# Side chains at the interface of a methyltransferase minibinder

The target was a methyltransferase from Halobacillus.

Target sequence: MCPVTPHESLNNEKIVNLYYFLLTNIYLRKLSESMFHETSLLEATAKKRGFHLNYYKKTVHPRNPIQILILVQKSD

Starting minibinder sequence: SDRSRALDALRFLANELASNKDEMRRYRRKIGGIPDPELARLLRELIEARRRGDDEAVERIAEEIARRISISEVVVILYDLMTD

Co-folded model of the target and the binder:
């Protein structure tokens, strides 16, 4: 068995945590902005599973870590 | 492109894990759990190439990994190795 699988095999908690992980590292400039394609795939996966992912970015201070707030909303 | 995103993610992986000497046994153990032994070897070699500053080797190995697995697989590996 492959211990690493595509994101569609991840449970909902891991989907949300991966979403947070990617966004945080993109805004910290450790991952390139092209990786927003991957966060879009996670948003699409969430929608297929009956919930919506969104986020807000807040820059707390020029020298402080970026704050990402994840919004999870169950679909109608 | 998928290949370009995979390369970016693998460079990030190399940079982050190469700087973490105190966690070397931990991520090697996690990599050892990968059932694809060639992928496991390439990942170990990627990190070691970065640790010795061999930029040419980092690019070559990252390209080889990117030919073997998709960006989505790279992303999951990256998450698994960097978080617990």
């Amino acid at each position: 068995m492959c211990p690493v699988t595509p994101h569609e095999s991840l449970n909902n908690e891991k989907i949300v945590n991966l979403y947070y992980f990617l966004l945080t590292n993109i805004y910290l400039r450790k991952l390139s902005e092209s990786m927003f394609h991957e966060t879009s795939l996670l948003e699409a996966t969430a929608k297929k599973r009956g919930f919506h992912l969104n986020y807000y970015k807040k820059t707390v201070h020029p020298r402080n870590p970026i704050q990402i707030l994840i919004l999870v909303q169950k679909s109608d | 492109s998928d290949r370009s995103r995979a390369l970016d993610a693998l460079r990030f992986l190399a940079n982050e894990l190469a700087s973490n000497k105190d966690e070397m046994r931990r991520y090697r153990r996690k990599i050892g759990g990968i059932p694809d032994p060639e992928l496991a070897r390439l990942l170990r070699e990627l990190i070691e190439a970065r640790r010795r500053g061999d930029d040419e080797a980092v690019e070559r190995i990252a390209e080889e990994i990117a030919r073997r697995i998709s960006i989505s697989e790279v992303v999951v590996i990256l998450y698994d190795l960097m978080t617990d």

All structures and effects described here came from computational prediction rather than measurement, and real binding may differ.

## Helix 5 and the surface around target Phe21

The first variant, D80M/M82L, was predicted to be tolerated. Both replacements lay in binder helix 5. Position 80 had no stable contact with the target as either aspartate or methionine, while Leu82 rested against target Phe21 as Met82 had. Binder Ile71 lost its contact with target Met35. With no net gain, the starting design remained the parent, the best design so far and the basis for the next variant.

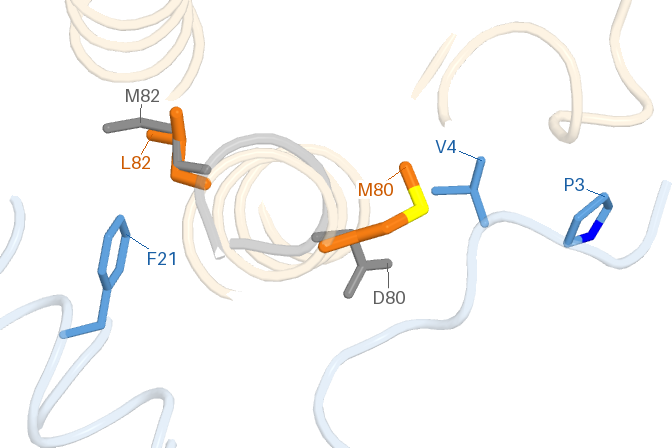
D80M/M82L near target Pro3, Val4 and Phe21, with old side chains in gray, new ones in orange and target residues in blue. Only one of the repeated predictions is pictured each time, with dashes for its possible hydrogen bonds; the discussion ignores those that don't recur across predictions.

V75I/Y79H, also in helix 5, was predicted to be advantageous and became the parent. Binder Ile75 met the same target residues as valine had: Leu18, Leu22 and Glu38. His79 kept the tyrosine's contacts with target Leu18 and Phe21 but not with Asn17. The extra carbon of isoleucine may have filled the space by the leucines more fully, although neither replacement could be credited alone.

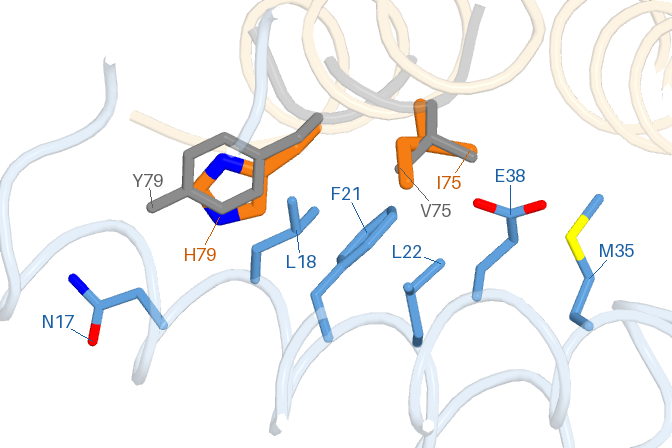
V75I/Y79H with target Asn17, Leu18, Phe21, Leu22, Met35 and Glu38.

## Helices 1 and 5, from target Glu38 to Phe21

For R5H/E73M, the prediction was strongly damaging. In the parent, Arg5 of binder helix 1 lay along target Ser34, Met35 and His37 and formed a salt bridge with Glu38. The shorter, largely neutral histidine reached only Ser34. Position 73 in helix 5 touched target Pro6 before and after. Elsewhere, binder Asp8 lost its hydrogen bond to target Ser32 and binder Phe12 parted from target Asn25, while binder Ser72 gained a hydrogen bond to target Glu38. The losses along helix 1 offered the likelier explanation.

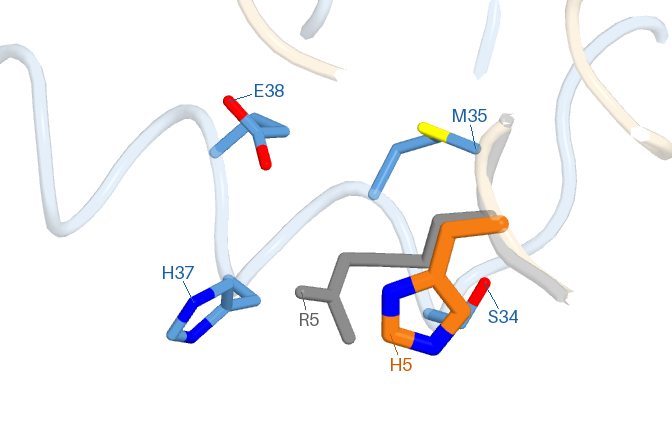
R5H beside target Ser34, Met35, His37 and Glu38.

The helix 1 variant R5T/F12L/E16Q was also expected to be very damaging. Thr5 hydrogen-bonded to target Ser34 and touched Met35, but lost His37 and Glu38. Leu12 stayed against target Lys30 and Leu31 without reaching Asn25, and Gln16 only grazed Lys30, with which Glu16 had paired. Removing the salt bridges at both ends of this stretch may have outweighed new contacts from binder Ser72 to target His7 and from binder Ile75 to target Met35.

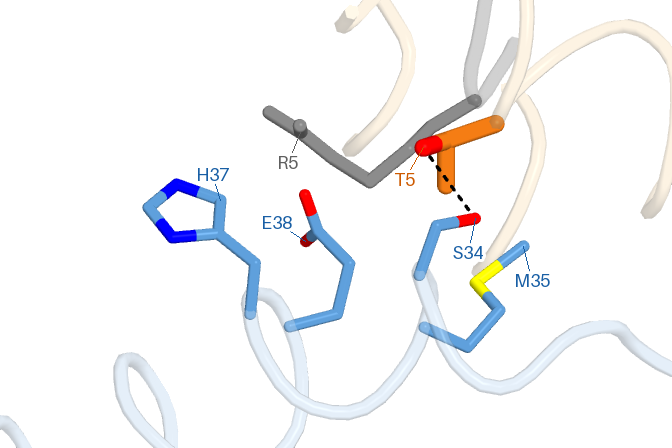
R5T with target Ser34, Met35, His37 and Glu38.

M82P was predicted to be severely damaging. Binder Met82 had leaned on target Phe21, but the variant could not be placed reliably on the target, so its contacts were unknown. Proline lacks a backbone amide hydrogen and restricts the chain's geometry, and it plausibly distorted the end of helix 5.

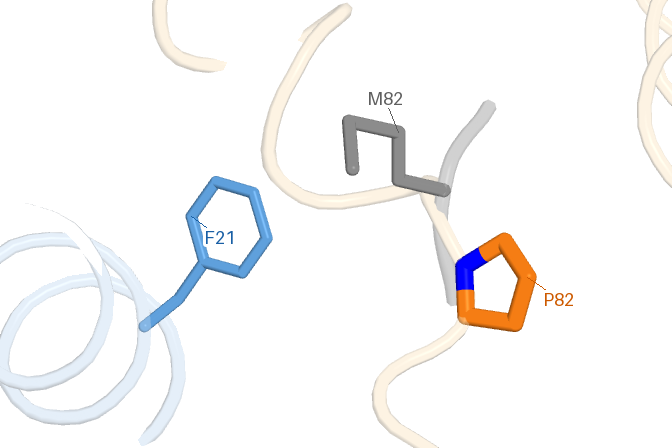
M82P laid onto the parent's pose, beside target Phe21.

R5L/E73R had a strongly damaging predicted effect. Leu5 retained contact with target Ser34 and Met35, but it missed His37 and had no charge to offer Glu38. Arg73 still touched target Pro6 despite the reversed charge. Binder Asp8 and Thr83 lost target Ser32 and Phe21, respectively, while binder Ser72 gained a hydrogen bond to target Glu38 and binder His79 reached target Asn17. Loss of the arginine at position 5 was again a plausible cause, though not an isolated one.

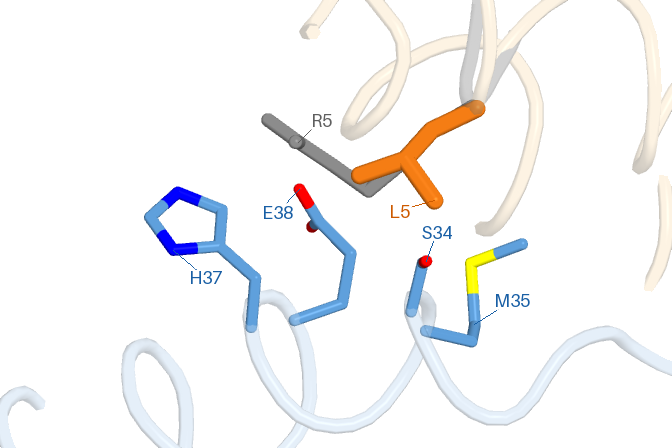
R5L next to target Ser34, Met35, His37 and Glu38.

On its own, R5Q was predicted to be damaging. Of the arginine's target partners, glutamine kept only Ser34. Binder Ser72 hydrogen-bonded to target Glu38 and binder Ile75 reached target Met35, without making up the difference. This single replacement showed that Arg5 mattered in this parent, probably through its reach and charge.

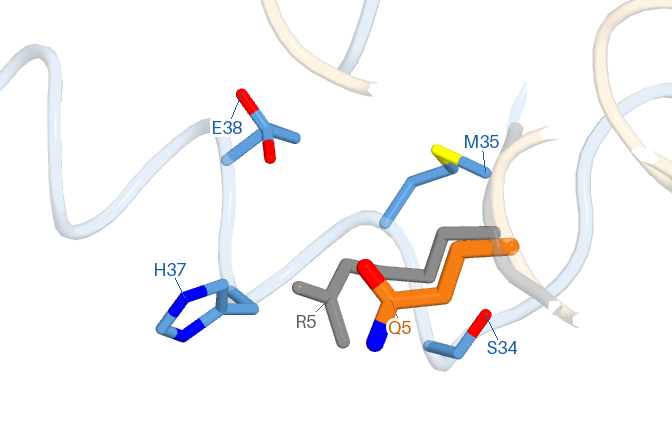
R5Q alongside target Ser34, Met35, His37 and Glu38.

I71L, in helix 5, likewise came out as damaging in the prediction. Both isomers touched target Glu38, and the only contact lost was between binder Glu73 and target Pro6. The different branching may have nudged the helix, but the contacts explained little.

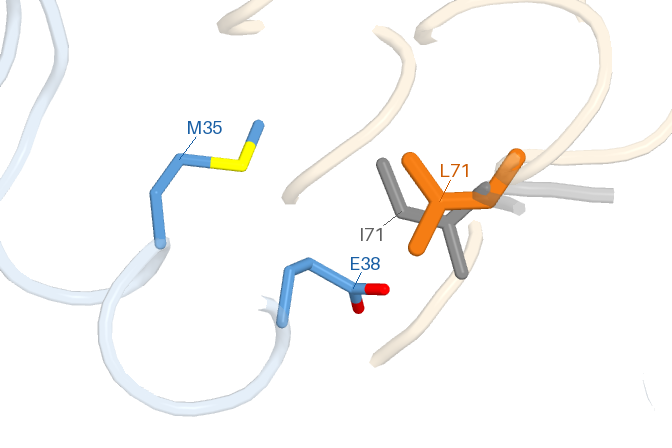
I71L near target Met35 and Glu38.

Further along helix 5, L78A was predicted to be advantageous, and it joined V75I/Y79H in the parent. Alanine touched target Phe21 just as leucine had, so no new partner at this position accounted for the gain. A small side chain that favors helices may have let the binder settle more comfortably around the aromatic ring.

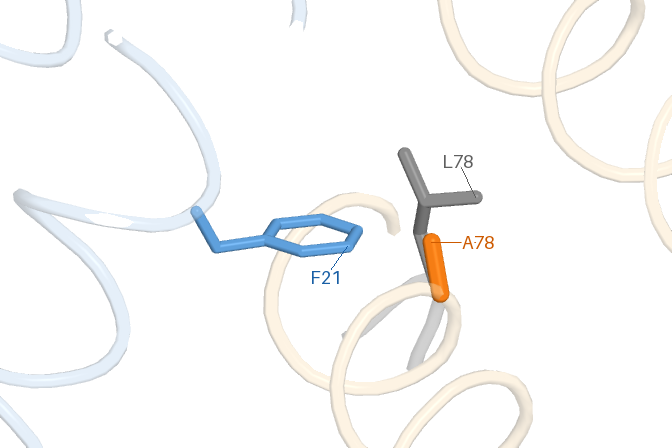
L78A beside target Phe21.

## The target's Lys30 to Ser32 loop and its flanking helices

D8M was expected to be tolerated, with no clear change, and was not kept. Binder Asp8 had hydrogen-bonded to the backbone of target Ser32 and touched Met35. Methionine gave up that bond and lay against target Leu31, Ser32 and Met35. The broader packing appeared roughly to repay the lost polar interaction.

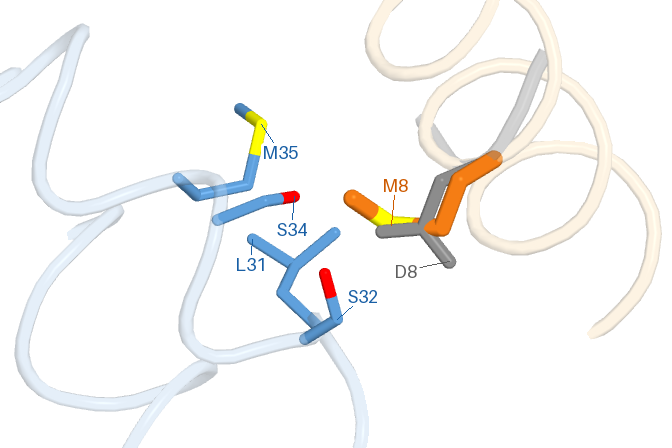
D8M with target Leu31, Ser32, Ser34 and Met35.

The prediction for A78P was severely damaging. Whereas binder Ala78 had sat against target Phe21, the variant yielded no trustworthy arrangement of the complex. As at position 82, proline probably disrupted helix 5. A site that accepted a smaller side chain evidently still needed a regular backbone.

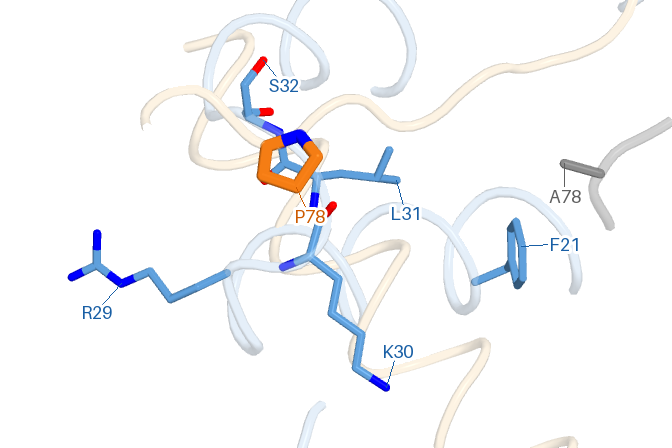
A78P overlaid on the parent's pose, with target Phe21, Arg29, Lys30, Leu31 and Ser32.

F12Y/M82V was predicted to be tolerated, leaving the parent as it was. Tyr12 preserved the phenylalanine's contacts with target Phe21, Asn25, Lys30 and Leu31 and added a hydrogen bond to Asn25. Val82 still met target Phe21, but binder Ala78 no longer did, and binder Ile71 lost target Met35. An added hydrogen bond thus did not guarantee a better design.

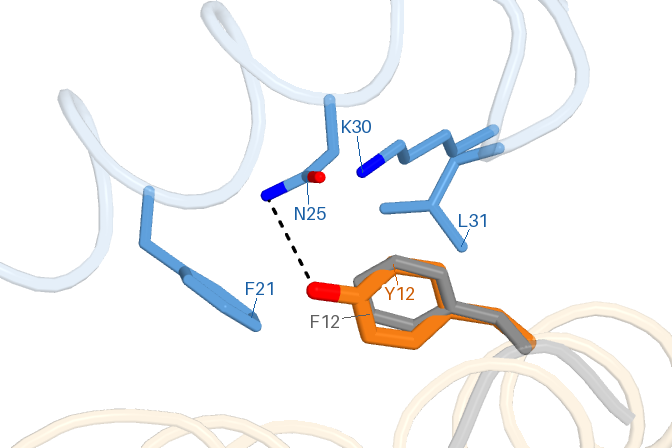
F12Y among target Phe21, Asn25, Lys30 and Leu31.

Together, the replacements R5H/E16A/S72A were predicted to be highly damaging. This time His5 stayed against target Ser34, Met35 and His37, with hydrogen bonds to the Ser34 backbone and to Glu38, though no salt bridge. Ala16 lost target Lys30 altogether, while Ala72 touched target Pro6 as serine had. Contact with target Met35 passed from binder Ile71 to Ile75, and binder Thr83 left target Phe21. As in R5T/F12L/E16Q, the charge pairs of helix 1 were gone, suggesting that neutral contacts could not stand in for both at once.

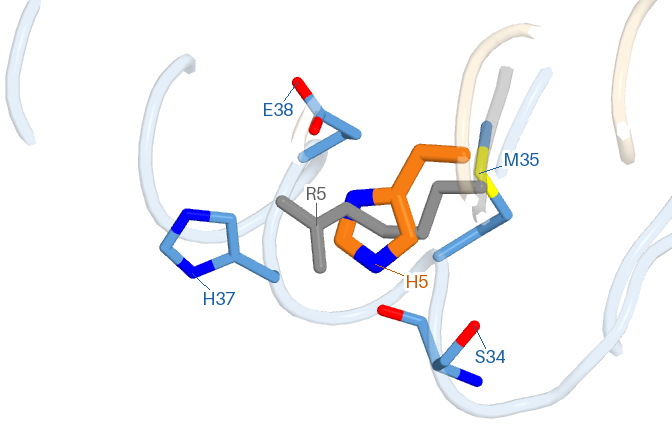
R5H shown with target Ser34, Met35, His37 and Glu38.

D8E/I71A/V76I was predicted to be advantageous, and all three replacements were carried forward. Glu8, one carbon longer than aspartate, kept the bond to the backbone of target Ser32 and the contact with Met35, and added hydrogen bonds to Ser32 and Ser34. Ala71 largely withdrew from target Met35 and Glu38. Ile76 reached target Pro6 and His7 as well as Leu10, the valine's only partner.

Nearby, binder Arg5 and Ser72 gained hydrogen bonds to target His37 and Glu38, respectively, and binder His79 reached target Asn17. Binder Ala78 and Thr83 lost target Phe21. Both the richer polar network and the fuller packing at position 76 could have helped, but their shares could not be separated.

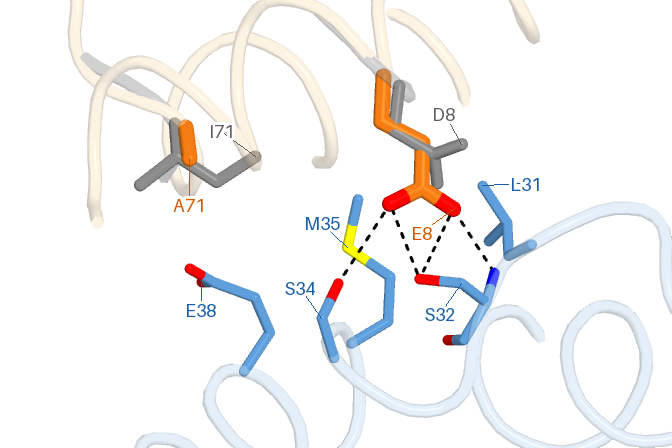
D8E/I71A with target Leu31, Ser32, Ser34, Met35 and Glu38.

A damaging effect was predicted for R5N/E8R/A71E. Asn5 hydrogen-bonded to target Ser34 and touched Met35 but lost His37 and Glu38. Arg8 merely brushed the target serines to which glutamate had bonded. Glu71 placed a negative charge against target Glu38, although a similar close approach by binder Asp2 disappeared, and binder Ile75 exchanged target Glu38 for Met35. Lost hydrogen bonds and the new repulsion were both reasonable explanations.

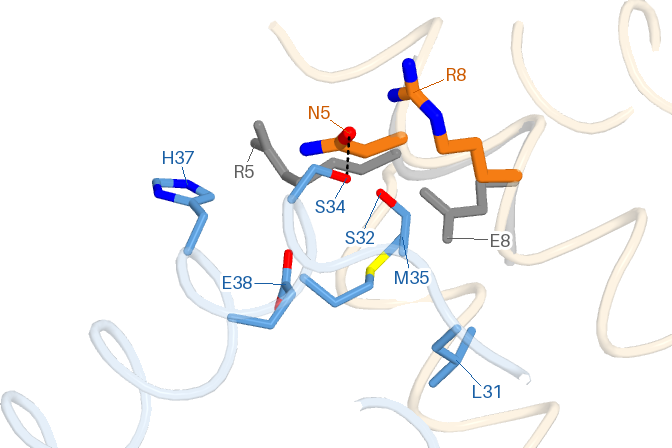
R5N/E8R near target Leu31, Ser32, Ser34, Met35, His37 and Glu38.

## Binder position 79 and the surface around target Leu18

H79Y, which restored the starting residue, was predicted to be tolerated and was not adopted. Tyrosine kept the histidine's contacts with target Asn17, Leu18 and Phe21 and extended to Lys14, which also formed a salt bridge with binder Asp80. These additions brought no clear benefit. The result hinted that Ile75 had driven the gain from V75I/Y79H, though the parent had since changed.

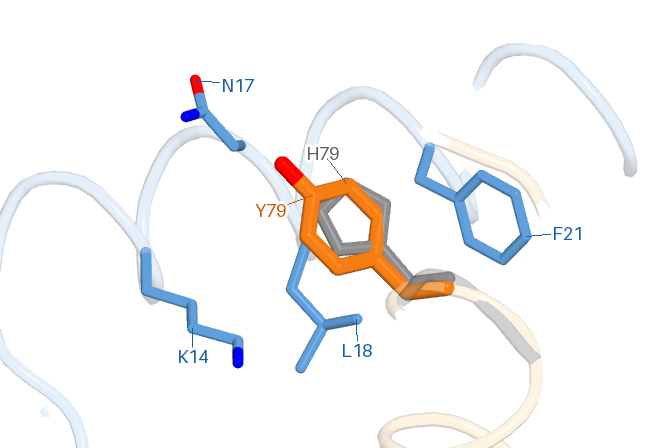
H79Y beside target Lys14, Asn17, Leu18 and Phe21.

H79W, too, was tolerated in the prediction, and the parent kept His79. The larger ring covered target Asn17, Leu18 and Phe21 and also reached Lys14, while binder Ile75 lost target Leu18. The site seemed to accept aromatic rings of several sizes without rewarding extra bulk.

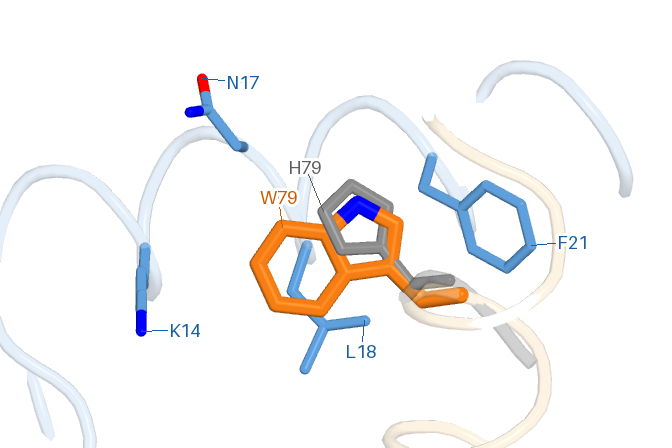
H79W with target Lys14, Asn17, Leu18 and Phe21.

## The contact face of helix 1 and its neighbors in helix 5

In this parent, R5Q was predicted to be tolerated, with no advantage that would carry it forward. Gln5 lost the salt bridge to target Glu38 and the hydrogen bond to His37, but it stayed against Met35 and His37 and bonded to the Ser34 backbone. Binder Asp2 also no longer sat close to the like charge of target Glu38. The same replacement had been damaging earlier, when glutamine touched only Ser34. Perhaps the hydrogen bonds of binder Glu8 now steadied helix 1 and reduced its dependence on arginine.

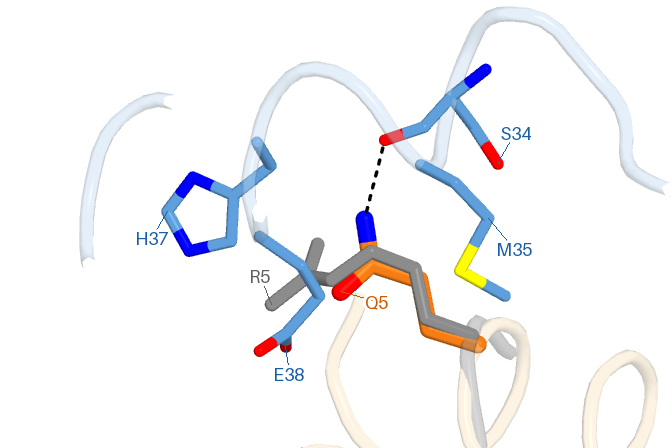
R5Q next to target Ser34, Met35, His37 and Glu38.

F12L/E73M/I75V was expected to be tolerated and did not displace the parent. Leu12 kept target Asn25, Lys30 and Leu31 but lost Phe21. Met73 still touched target Pro6, and Val75 kept target Leu18 and Leu22 but lost Glu38. Binder Glu8 and Glu16 also lost packing against target Met35 and Lys30, respectively. The neutral result suggested that F12L and E73M had not been the main problems in earlier variants, and that any advantage of Ile75 depended on its surroundings.

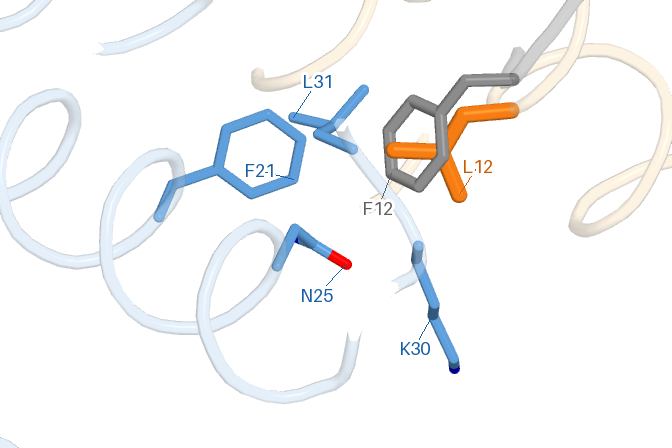
F12L among target Phe21, Asn25, Lys30 and Leu31.

## The interface as a whole

The best design carried D8E/I71A/V75I/V76I/L78A/Y79H, a combination predicted to be strongly advantageous over the start, and its interface was modelled with confidence.

Final minibinder sequence: SDRSRALEALRFLANELASNKDEMRRYRRKIGGIPDPELARLLRELIEARRRGDDEAVERIAEEIARRISASEVIIIAHDLMTD

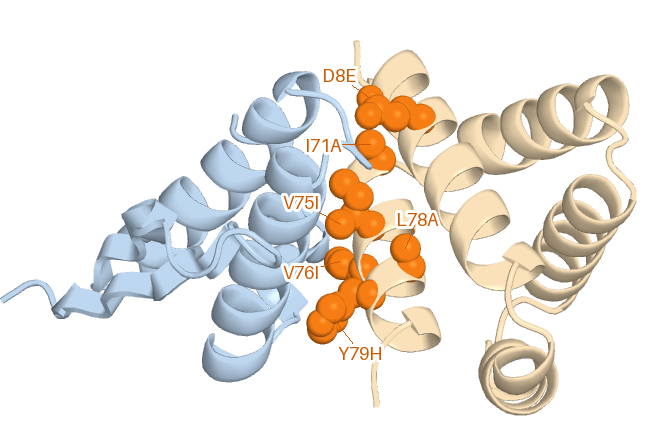
The final complex, with the target in pale blue, the binder in pale orange and side chains that differ from the start as orange spheres.

On binder helix 1, the predictions favored long polar side chains matched to their partners: Arg5 by target His37 and Glu38, Glu8 by target Ser32 and Ser34, and Glu16 by target Lys30. Glutamine served at position 5 only after D8E/I71A/V76I, and methionine matched aspartate at position 8. Position 12 suited a bulky, mostly nonpolar residue against target Asn25, Lys30 and Leu31, with both tyrosine and leucine standing in for phenylalanine in tolerated variants.

On helix 5, they favored branched hydrophobic residues, with Ile75 against target Leu18 and Leu22 and Ile76 against target Pro6, His7 and Leu10, alongside a hydrogen bond from binder Ser72 to target Glu38. Target Phe21 was best accommodated by an aromatic ring at binder position 79, a nonpolar side chain at 82 and a small alanine at 78, the only replacement advantageous in isolation.

The predictions argued against proline at binder positions 78 and 82 and leucine at 71. On the less direct evidence of combined replacements, they also disfavored removing both salt bridges from helix 1, putting arginine at position 8, and placing an acid at position 71 beside target Glu38.